The target is an NADH dehydrogenase from Euzebya, possibly a single domain of it, with the sequence: MFRRRDPKTDVIRRLPAFADQSTRRVADASKVLDLVTVEAGHTLLTQGDLGHEFYLVVEGRARVERDGQVIAHISDGAVIGEMALVGAGRRNATVVAETEMVLATSTRPYFAGLVAEFPGFGRQVRQASEARTAVPA

The starting design is a 66-residue minibinder with the sequence: MDKFDDYLAEAMIDFLKMFGIDPSFFEKQYKKFRESDDPKEKQKIFDIMIKRFKKEYKKWKKKQNQ

Predicted complex (target, then binder):
Amino acid sequence: MFRRRDPKTDVIRRLPAFADQSTRRVADASKVLDLVTVEAGHTLLTQGDLGHEFYLVVEGRARVERDGQVIAHISDGAVIGEMALVGAGRRNATVVAETEMVLATSTRPYFAGLVAEFPGFGRQVRQASEARTAVPA
Amino acid sequence: MDKFDDYLAEAMIDFLKMFGIDPSFFEKQYKKFRESDDPKEKQKIFDIMIKRFKKEYKKWKKKQNQ
């Protein structure tokens, strides 16, 4: 039986981790994610702040700054904020939108559910976090 | 060792607590994980946690859909 598509599900399907998943499985992911749009120049995370949210970049670009230095640029498909939550919940970098961005966001408990449901998502996030950790030496 | 693994382990425990599921198995495994200096042992512990969490998550999902 073919179900009517939810607009949020359509946006979330644009993320690489969910692109090849059935409509039902993407709809399950949609239940734990909220969509947000931000304008260029908006600060998503500030280094040193407490926070428990993570973001998935559906569309757009951002720069990552640490100790006043640009250390990376991120775009569609990237994950923001997963590393900052490890140490007492403080952000280890500032992330600023360079364009208008469409993001999916949620909190740490629901991250576990996404990894459980979508092993490819977990692998993608692990690879991204390891690359960012290795670079800022 | 791996900051991602710590984050995910804590996320699993947070999920269980949020939905009233007994976290004690996971808390004990995570303690062993943090106390270990052997990367292979840490990976085994973490794989057990992930496997068990997938089962708990699937049960939780079924309750949500009824």

The site centres on a helical stretch of the target from R108 to E117, whose largely nonpolar surface is bordered by charged residues. Binder helix 1 lies across target R108, P109, Y110, F111 and A112, while binder helix 3 covers target A112, G113 and A116 and reaches D28 and K31. All structures and effects on binding described here are computed rather than measured, and are best read as plausible estimates.

## Trial 1: M12I

M12I places a branched side chain in helix 1, where the binder's methionine rests against target A112. It would seem that this mutation leaves predicted affinity where it was, so the starting design stands. The isoleucine only grazes A112, which suggests that close contact here contributes little.

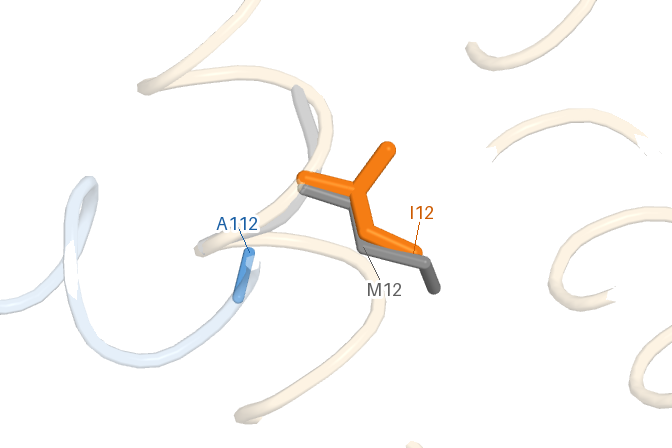
M12I beside target A112, with the old side chain in gray, the new one in orange and the target in blue. Only one of the repeated predictions is pictured each time, with dashes for its possible hydrogen bonds; only those that persist from model to model count as bonds in the text.

## Trial 2: A11D

Binder A11, in helix 1, sits against target R108 and A112. Once A11D is made, the binder is expected to grip far more loosely, and the mutation is dropped. The aspartate forms a salt bridge with R108, but the binder shifts, parting its F4 from target F111 and its Y7 from target L85 and R108. A carboxylate is probably too large, or too costly to bury, in this snug position.

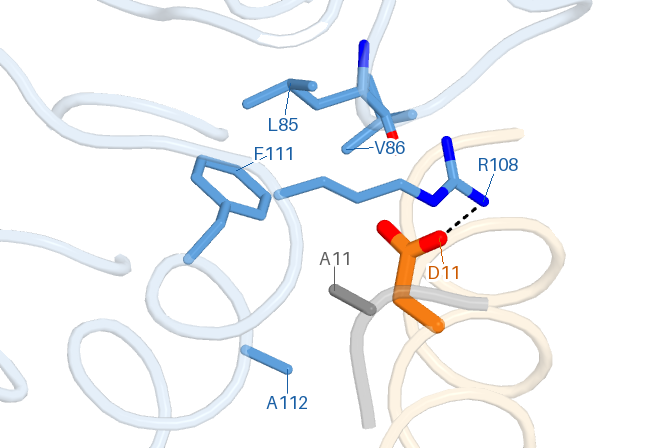
A11D with target R108, F111 and A112.

## Trial 3: K3L/E10D/F15M

In helix 1, binder K3 touches target M83, binder E10 pairs with target R108, and binder F15 covers target P109. When K3L/E10D/F15M is introduced, the modelled complex is far weaker than the starting one, which is retained. The binder cannot be placed reliably, so there are no contacts to show which mutation is responsible.

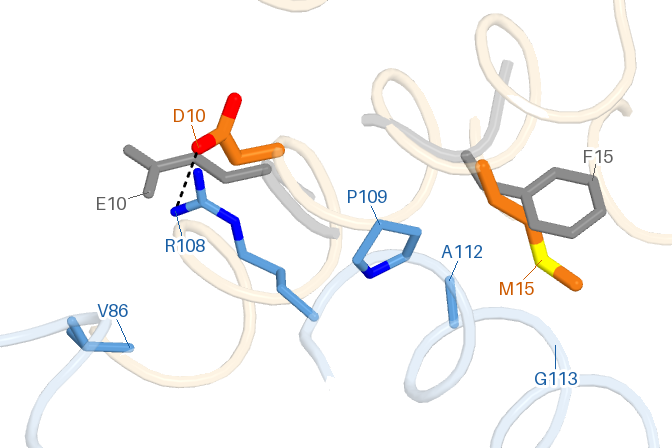
F15M and E10D with target R108, P109 and A112.

## Trial 4: D14Y/F15Y

D14Y/F15Y replaces neighbouring helix 1 residues that lie against target P109, the aspartate also forming a salt bridge with target R108. The pair appears to leave predicted affinity much lower and is discarded. No dependable binding geometry emerges. Crowding around P109 is conceivable, but neither tyrosine is tested alone.

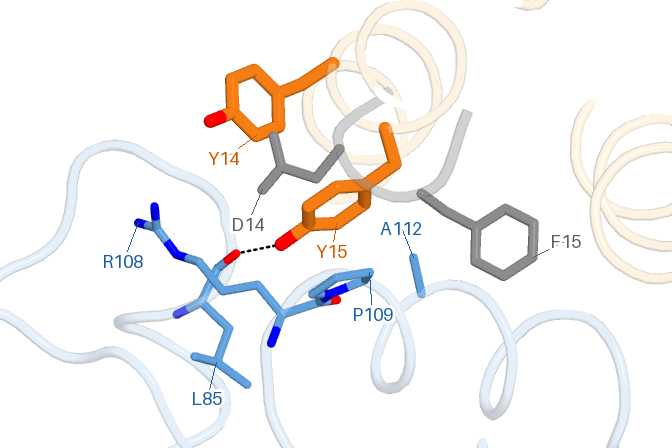
D14Y and F15Y with target R108, P109 and A112.

## Trial 5: F19K

Binder F19, late in helix 1, leans on target Y110. With F19K made, the binder is predicted to hold about as tightly as the starting design, which stays in place. The lysine scarcely reaches Y110, while binder Y57 gains contact with target E117. The phenyl ring therefore seems dispensable.

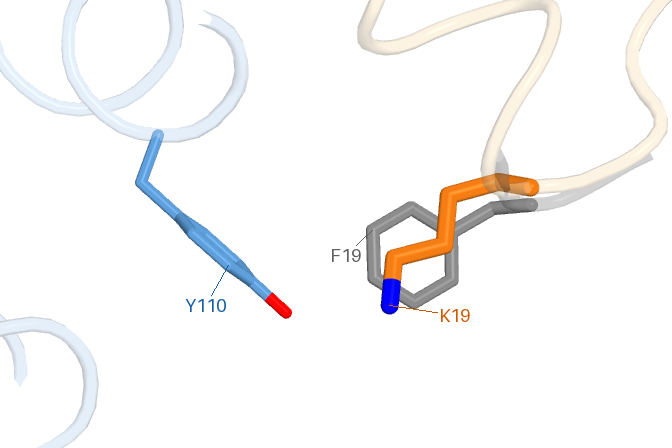
F19K beside target Y110.

## Trial 6: M18L/F19H

Binder M18 touches target P109 and Y110, and binder F19 shares that tyrosine. When M18L/F19H is introduced, the computed complex is tighter, and this becomes the best design so far. The leucine preserves the methionine's contacts, the histidine hydrogen-bonds to Y110, and binder Y57 again meets target E117. A polar partner may suit the tyrosine, and leucine has less flexibility to lose on binding, but their contributions cannot be separated.

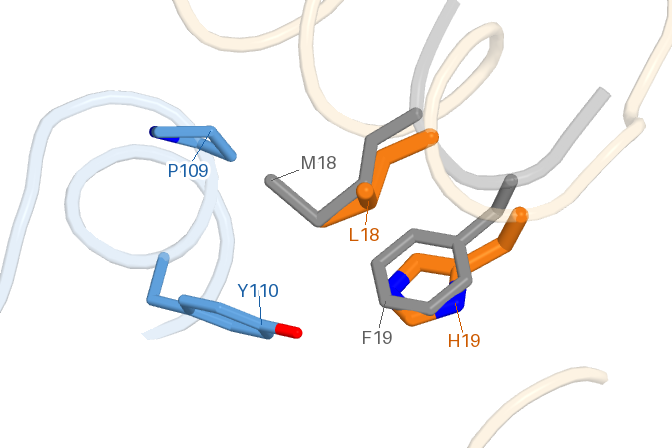
M18L and F19H with target P109 and Y110.

## Trial 7: F4Y/D14N/F53L

Binder F4, early in helix 1, nestles among target F111, G122, V125 and R126. Binder D14 meets target R108 and P109, and binder F53, in helix 3, covers target A112 and A116. It would seem that F4Y/D14N/F53L leaves predicted affinity far below that of the best design so far, and it is set aside. The binder's placement is too uncertain to explain the loss.

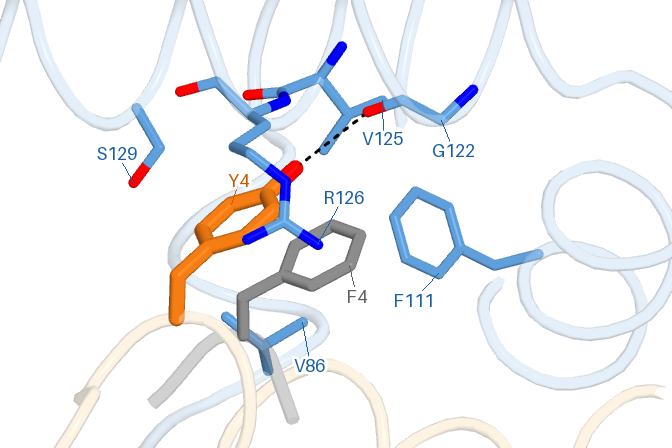
F4Y with target F111, G122, V125 and R126.

## Trial 8: M12F/F53L

Binder M12 and F53 converge on target A112, with the phenylalanine also touching target A116. Once M12F/F53L is made, the expected grip is much looser, and neither mutation is kept. Both new residues retain those partners, but binder A11 loses target A112 and binder K61 no longer lies against target E117. The packing between the binder's helices may be disturbed.

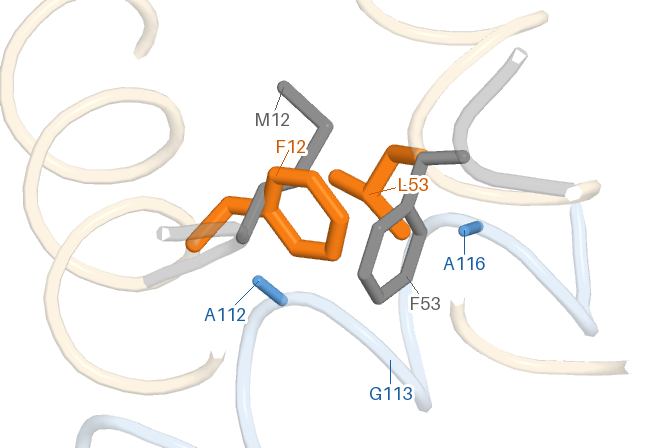
M12F and F53L with target A112, G113 and A116.

## Trial 9: E10D/W60E

Binder E10 forms a salt bridge with target R108, and binder W60, in helix 3, rests on target Y110. Introducing E10D/W60E gives a far weaker modelled complex, and the pair is rejected. The aspartate still pairs with R108, but the new glutamate finds no lasting partner. Binder H19 also loses its hydrogen bond to Y110, and binder F4 leaves target G122. Removing the large ring beside Y110 is a plausible cause, though E10D may contribute.

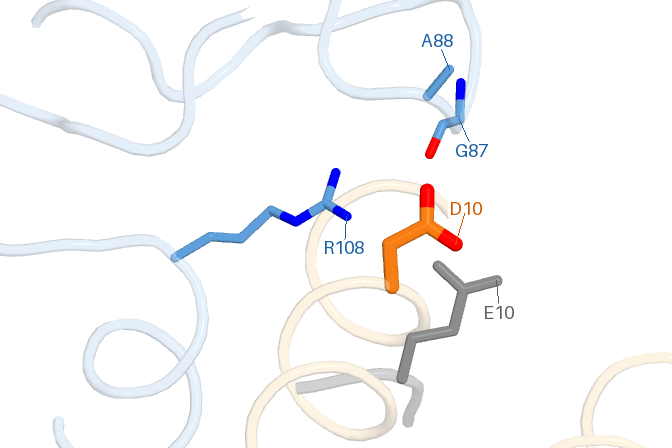
E10D with target G87, A88 and R108.

## Trial 10: F4Y

F4Y, now alone, adds a hydroxyl to the binder ring lodged among target F111, G122, V125 and R126. Predicted affinity seems essentially unchanged, and the phenylalanine stays. The tyrosine hydrogen-bonds to the G122 backbone and keeps the other contacts, so the new bond may merely repay the cost of stripping water from the hydroxyl.

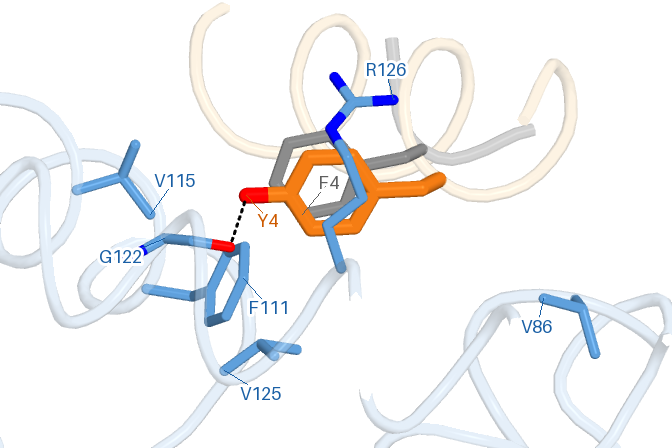
F4Y among target F111, V115, G122, V125 and R126.

## Trial 11: D14S/K54W

Binder D14 engages target R108 and P109, while binder K54, in helix 3, touches target A116. Once D14S/K54W is made, the binder is expected to grip more loosely than the best design so far, which stands. The serine gives up the salt bridge and hardly reaches P109. The tryptophan spans target A116 and E117, while binder Y57 loses E117. Either the reduced contact at position 14 or competition with Y57 could account for the decline.

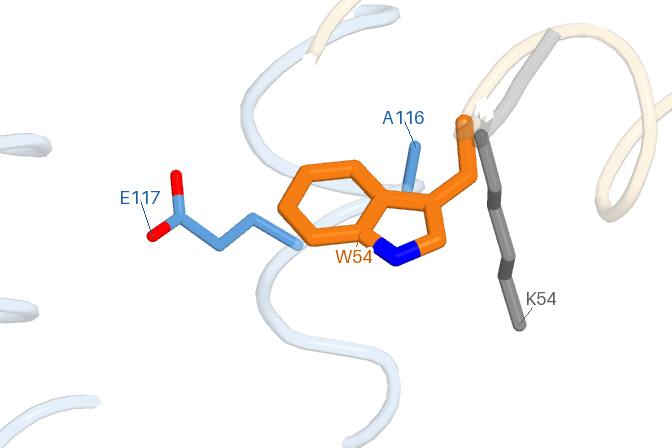
K54W with target A116 and E117.

## Trial 12: M12R/L18K

M12R/L18K puts positive charges where binder M12 meets target A112 and binder L18 meets target P109 and Y110. The computed complex is weaker, so both are dropped. The lysine keeps the leucine's partners, but the arginine only brushes A112, and binder L8 and F4 lose target A112 and G122, respectively. Charged groups are probably ill suited to this nonpolar patch near target R108.

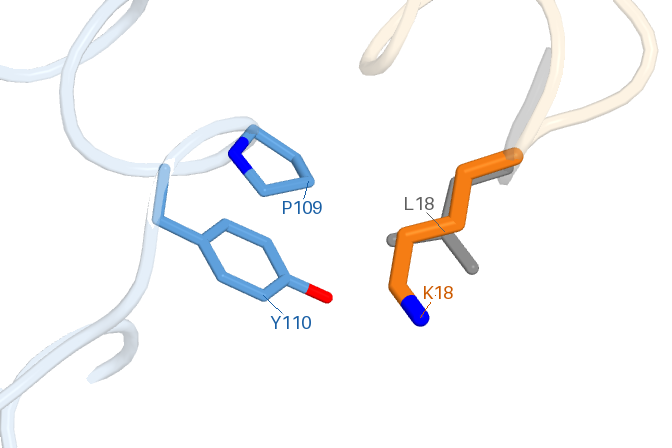
L18K with target P109 and Y110.

## Trial 13: D14E/R34Q/D37N

D14E/R34Q/D37N lengthens the binder acid that contacts target R108 and P109, and alters a helix 2 residue and a loop residue that have no stable target contact. It would seem to leave predicted affinity about where it was, and is not carried forward. The glutamate reproduces the aspartate's contacts, suggesting room for a longer side chain, although binder K61 loses its packing against target E117.

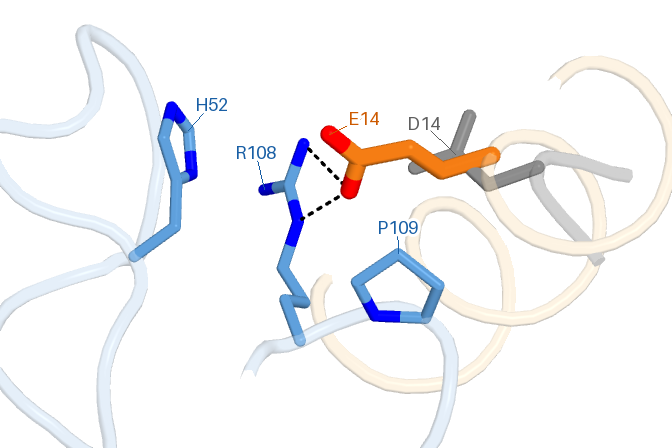
D14E with target H52, R108 and P109.

## Trial 14: F53L

F53L alone removes the helix 3 ring that covers target A112 and A116. With this mutation, the binder is predicted to grip far more loosely, so the phenylalanine is retained. The leucine touches both alanines, yet packing is lost between binder F4 and target G122, and between binder K61 and target E117. The local contacts do not explain so large a drop; the ring may brace the binder's helices. This mutation could also account for much of the loss in trials 7 and 8.

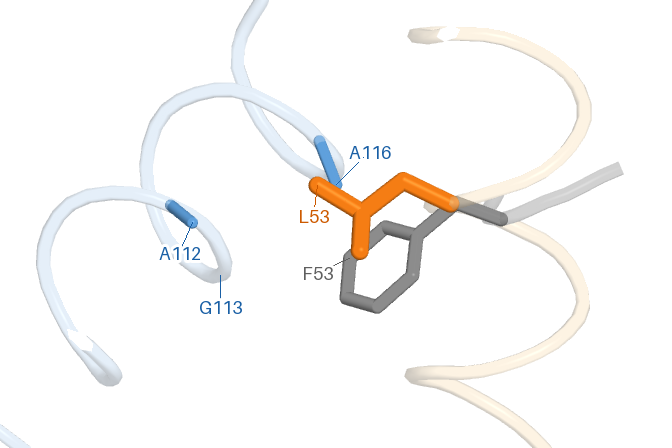
F53L with target A112, G113 and A116.

## Trial 15: A11S

A11S adds a hydroxyl to the binder alanine tucked against target R108 and A112. When it is introduced, the modelled complex is tighter, and it joins M18L/F19H in the best design so far. The serine fits against target R108, F111 and A112 and hydrogen-bonds to their backbone. Binder K3 and W60 gain target V86 and V32, respectively, while binder F53 loses target A116. Unlike aspartate, a small neutral side chain can apparently add polar bonds here without displacing the helix.

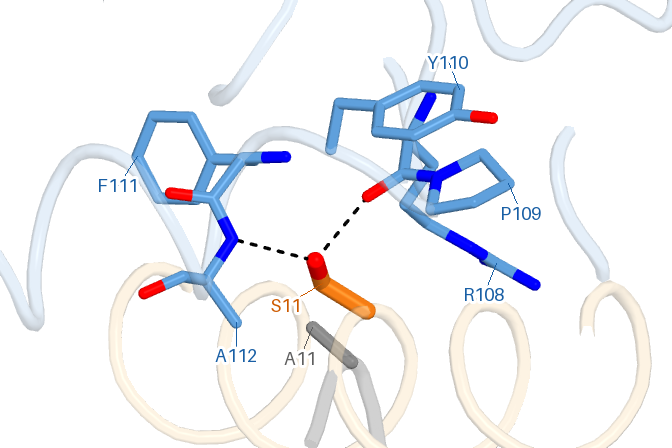
A11S with target R108, F111 and A112.

## Trial 16: M1S/D14W/Q43E

Binder M1, at the chain's start, grazes target R126, binder D14 pairs with target R108 and touches P109, and binder Q43, in helix 3, has no persistent target contact. It would seem that M1S/D14W/Q43E leaves predicted affinity higher, and all three are kept. The tryptophan trades the salt bridge for contact with target H52, R108 and P109, whereas the serine only skims target E130 and the glutamate remains unengaged. A broad ring can lie well against arginine and proline, making D14W the likeliest contributor, although no variant isolates it.

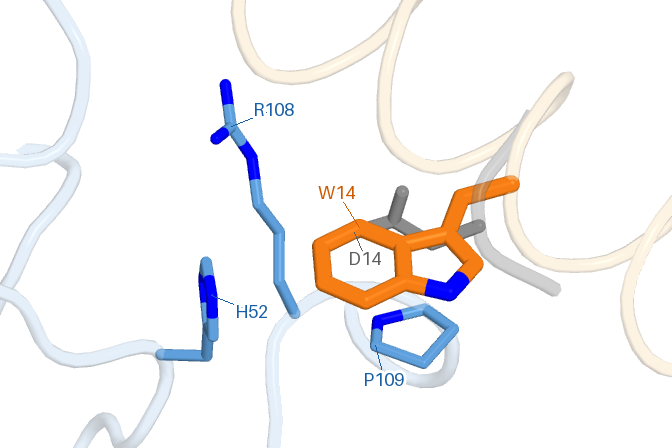
D14W with target H52, R108 and P109.

## The resulting design

The best design overall carries M1S/A11S/D14W/M18L/F19H/Q43E and is predicted to bind far better than the starting design, through a confidently modelled interface. Its sequence is: SDKFDDYLAESMIWFLKLHGIDPSFFEKQYKKFRESDDPKEKEKIFDIMIKRFKKEYKKWKKKQNQ

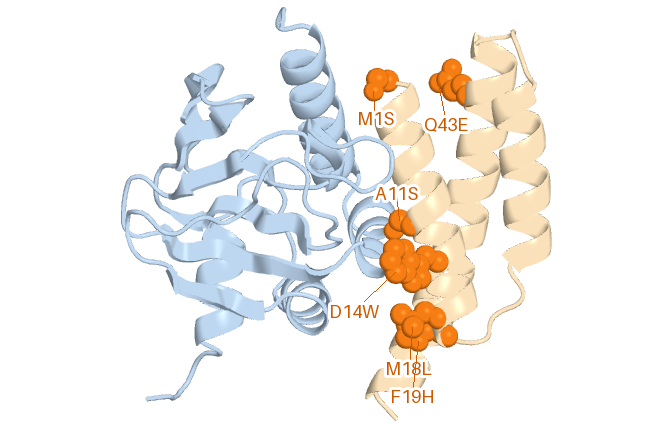
The whole final complex, with the target in pale blue, the binder in pale orange and side chains that differ from the start as orange spheres.

The predictions favor a binder that lays a mostly hydrophobic helix along target R108 to V115. Binder F4, Y7 and L8 surround target F111, with tyrosine equally acceptable at position 4, while binder D5 and E10 pair with target R126 and R108. Position 11 does best with a small, neutral residue that can hydrogen-bond to the target backbone. Position 14 accepts either acid, but the best design has tryptophan there, along with leucine at 18 and histidine at 19 to cover target P109 and Y110. On helix 3, the favored arrangement keeps aromatic residues at 53, 57 and 60, with binder K61 bridging to target D28 and E117.

The predictions argue most clearly against aspartate at binder position 11 and leucine at 53. With less certainty, since these mutations occur only in combination, they also discourage replacing binder F15, exchanging W60 for an acid, and placing positive charges at positions 12 and 18.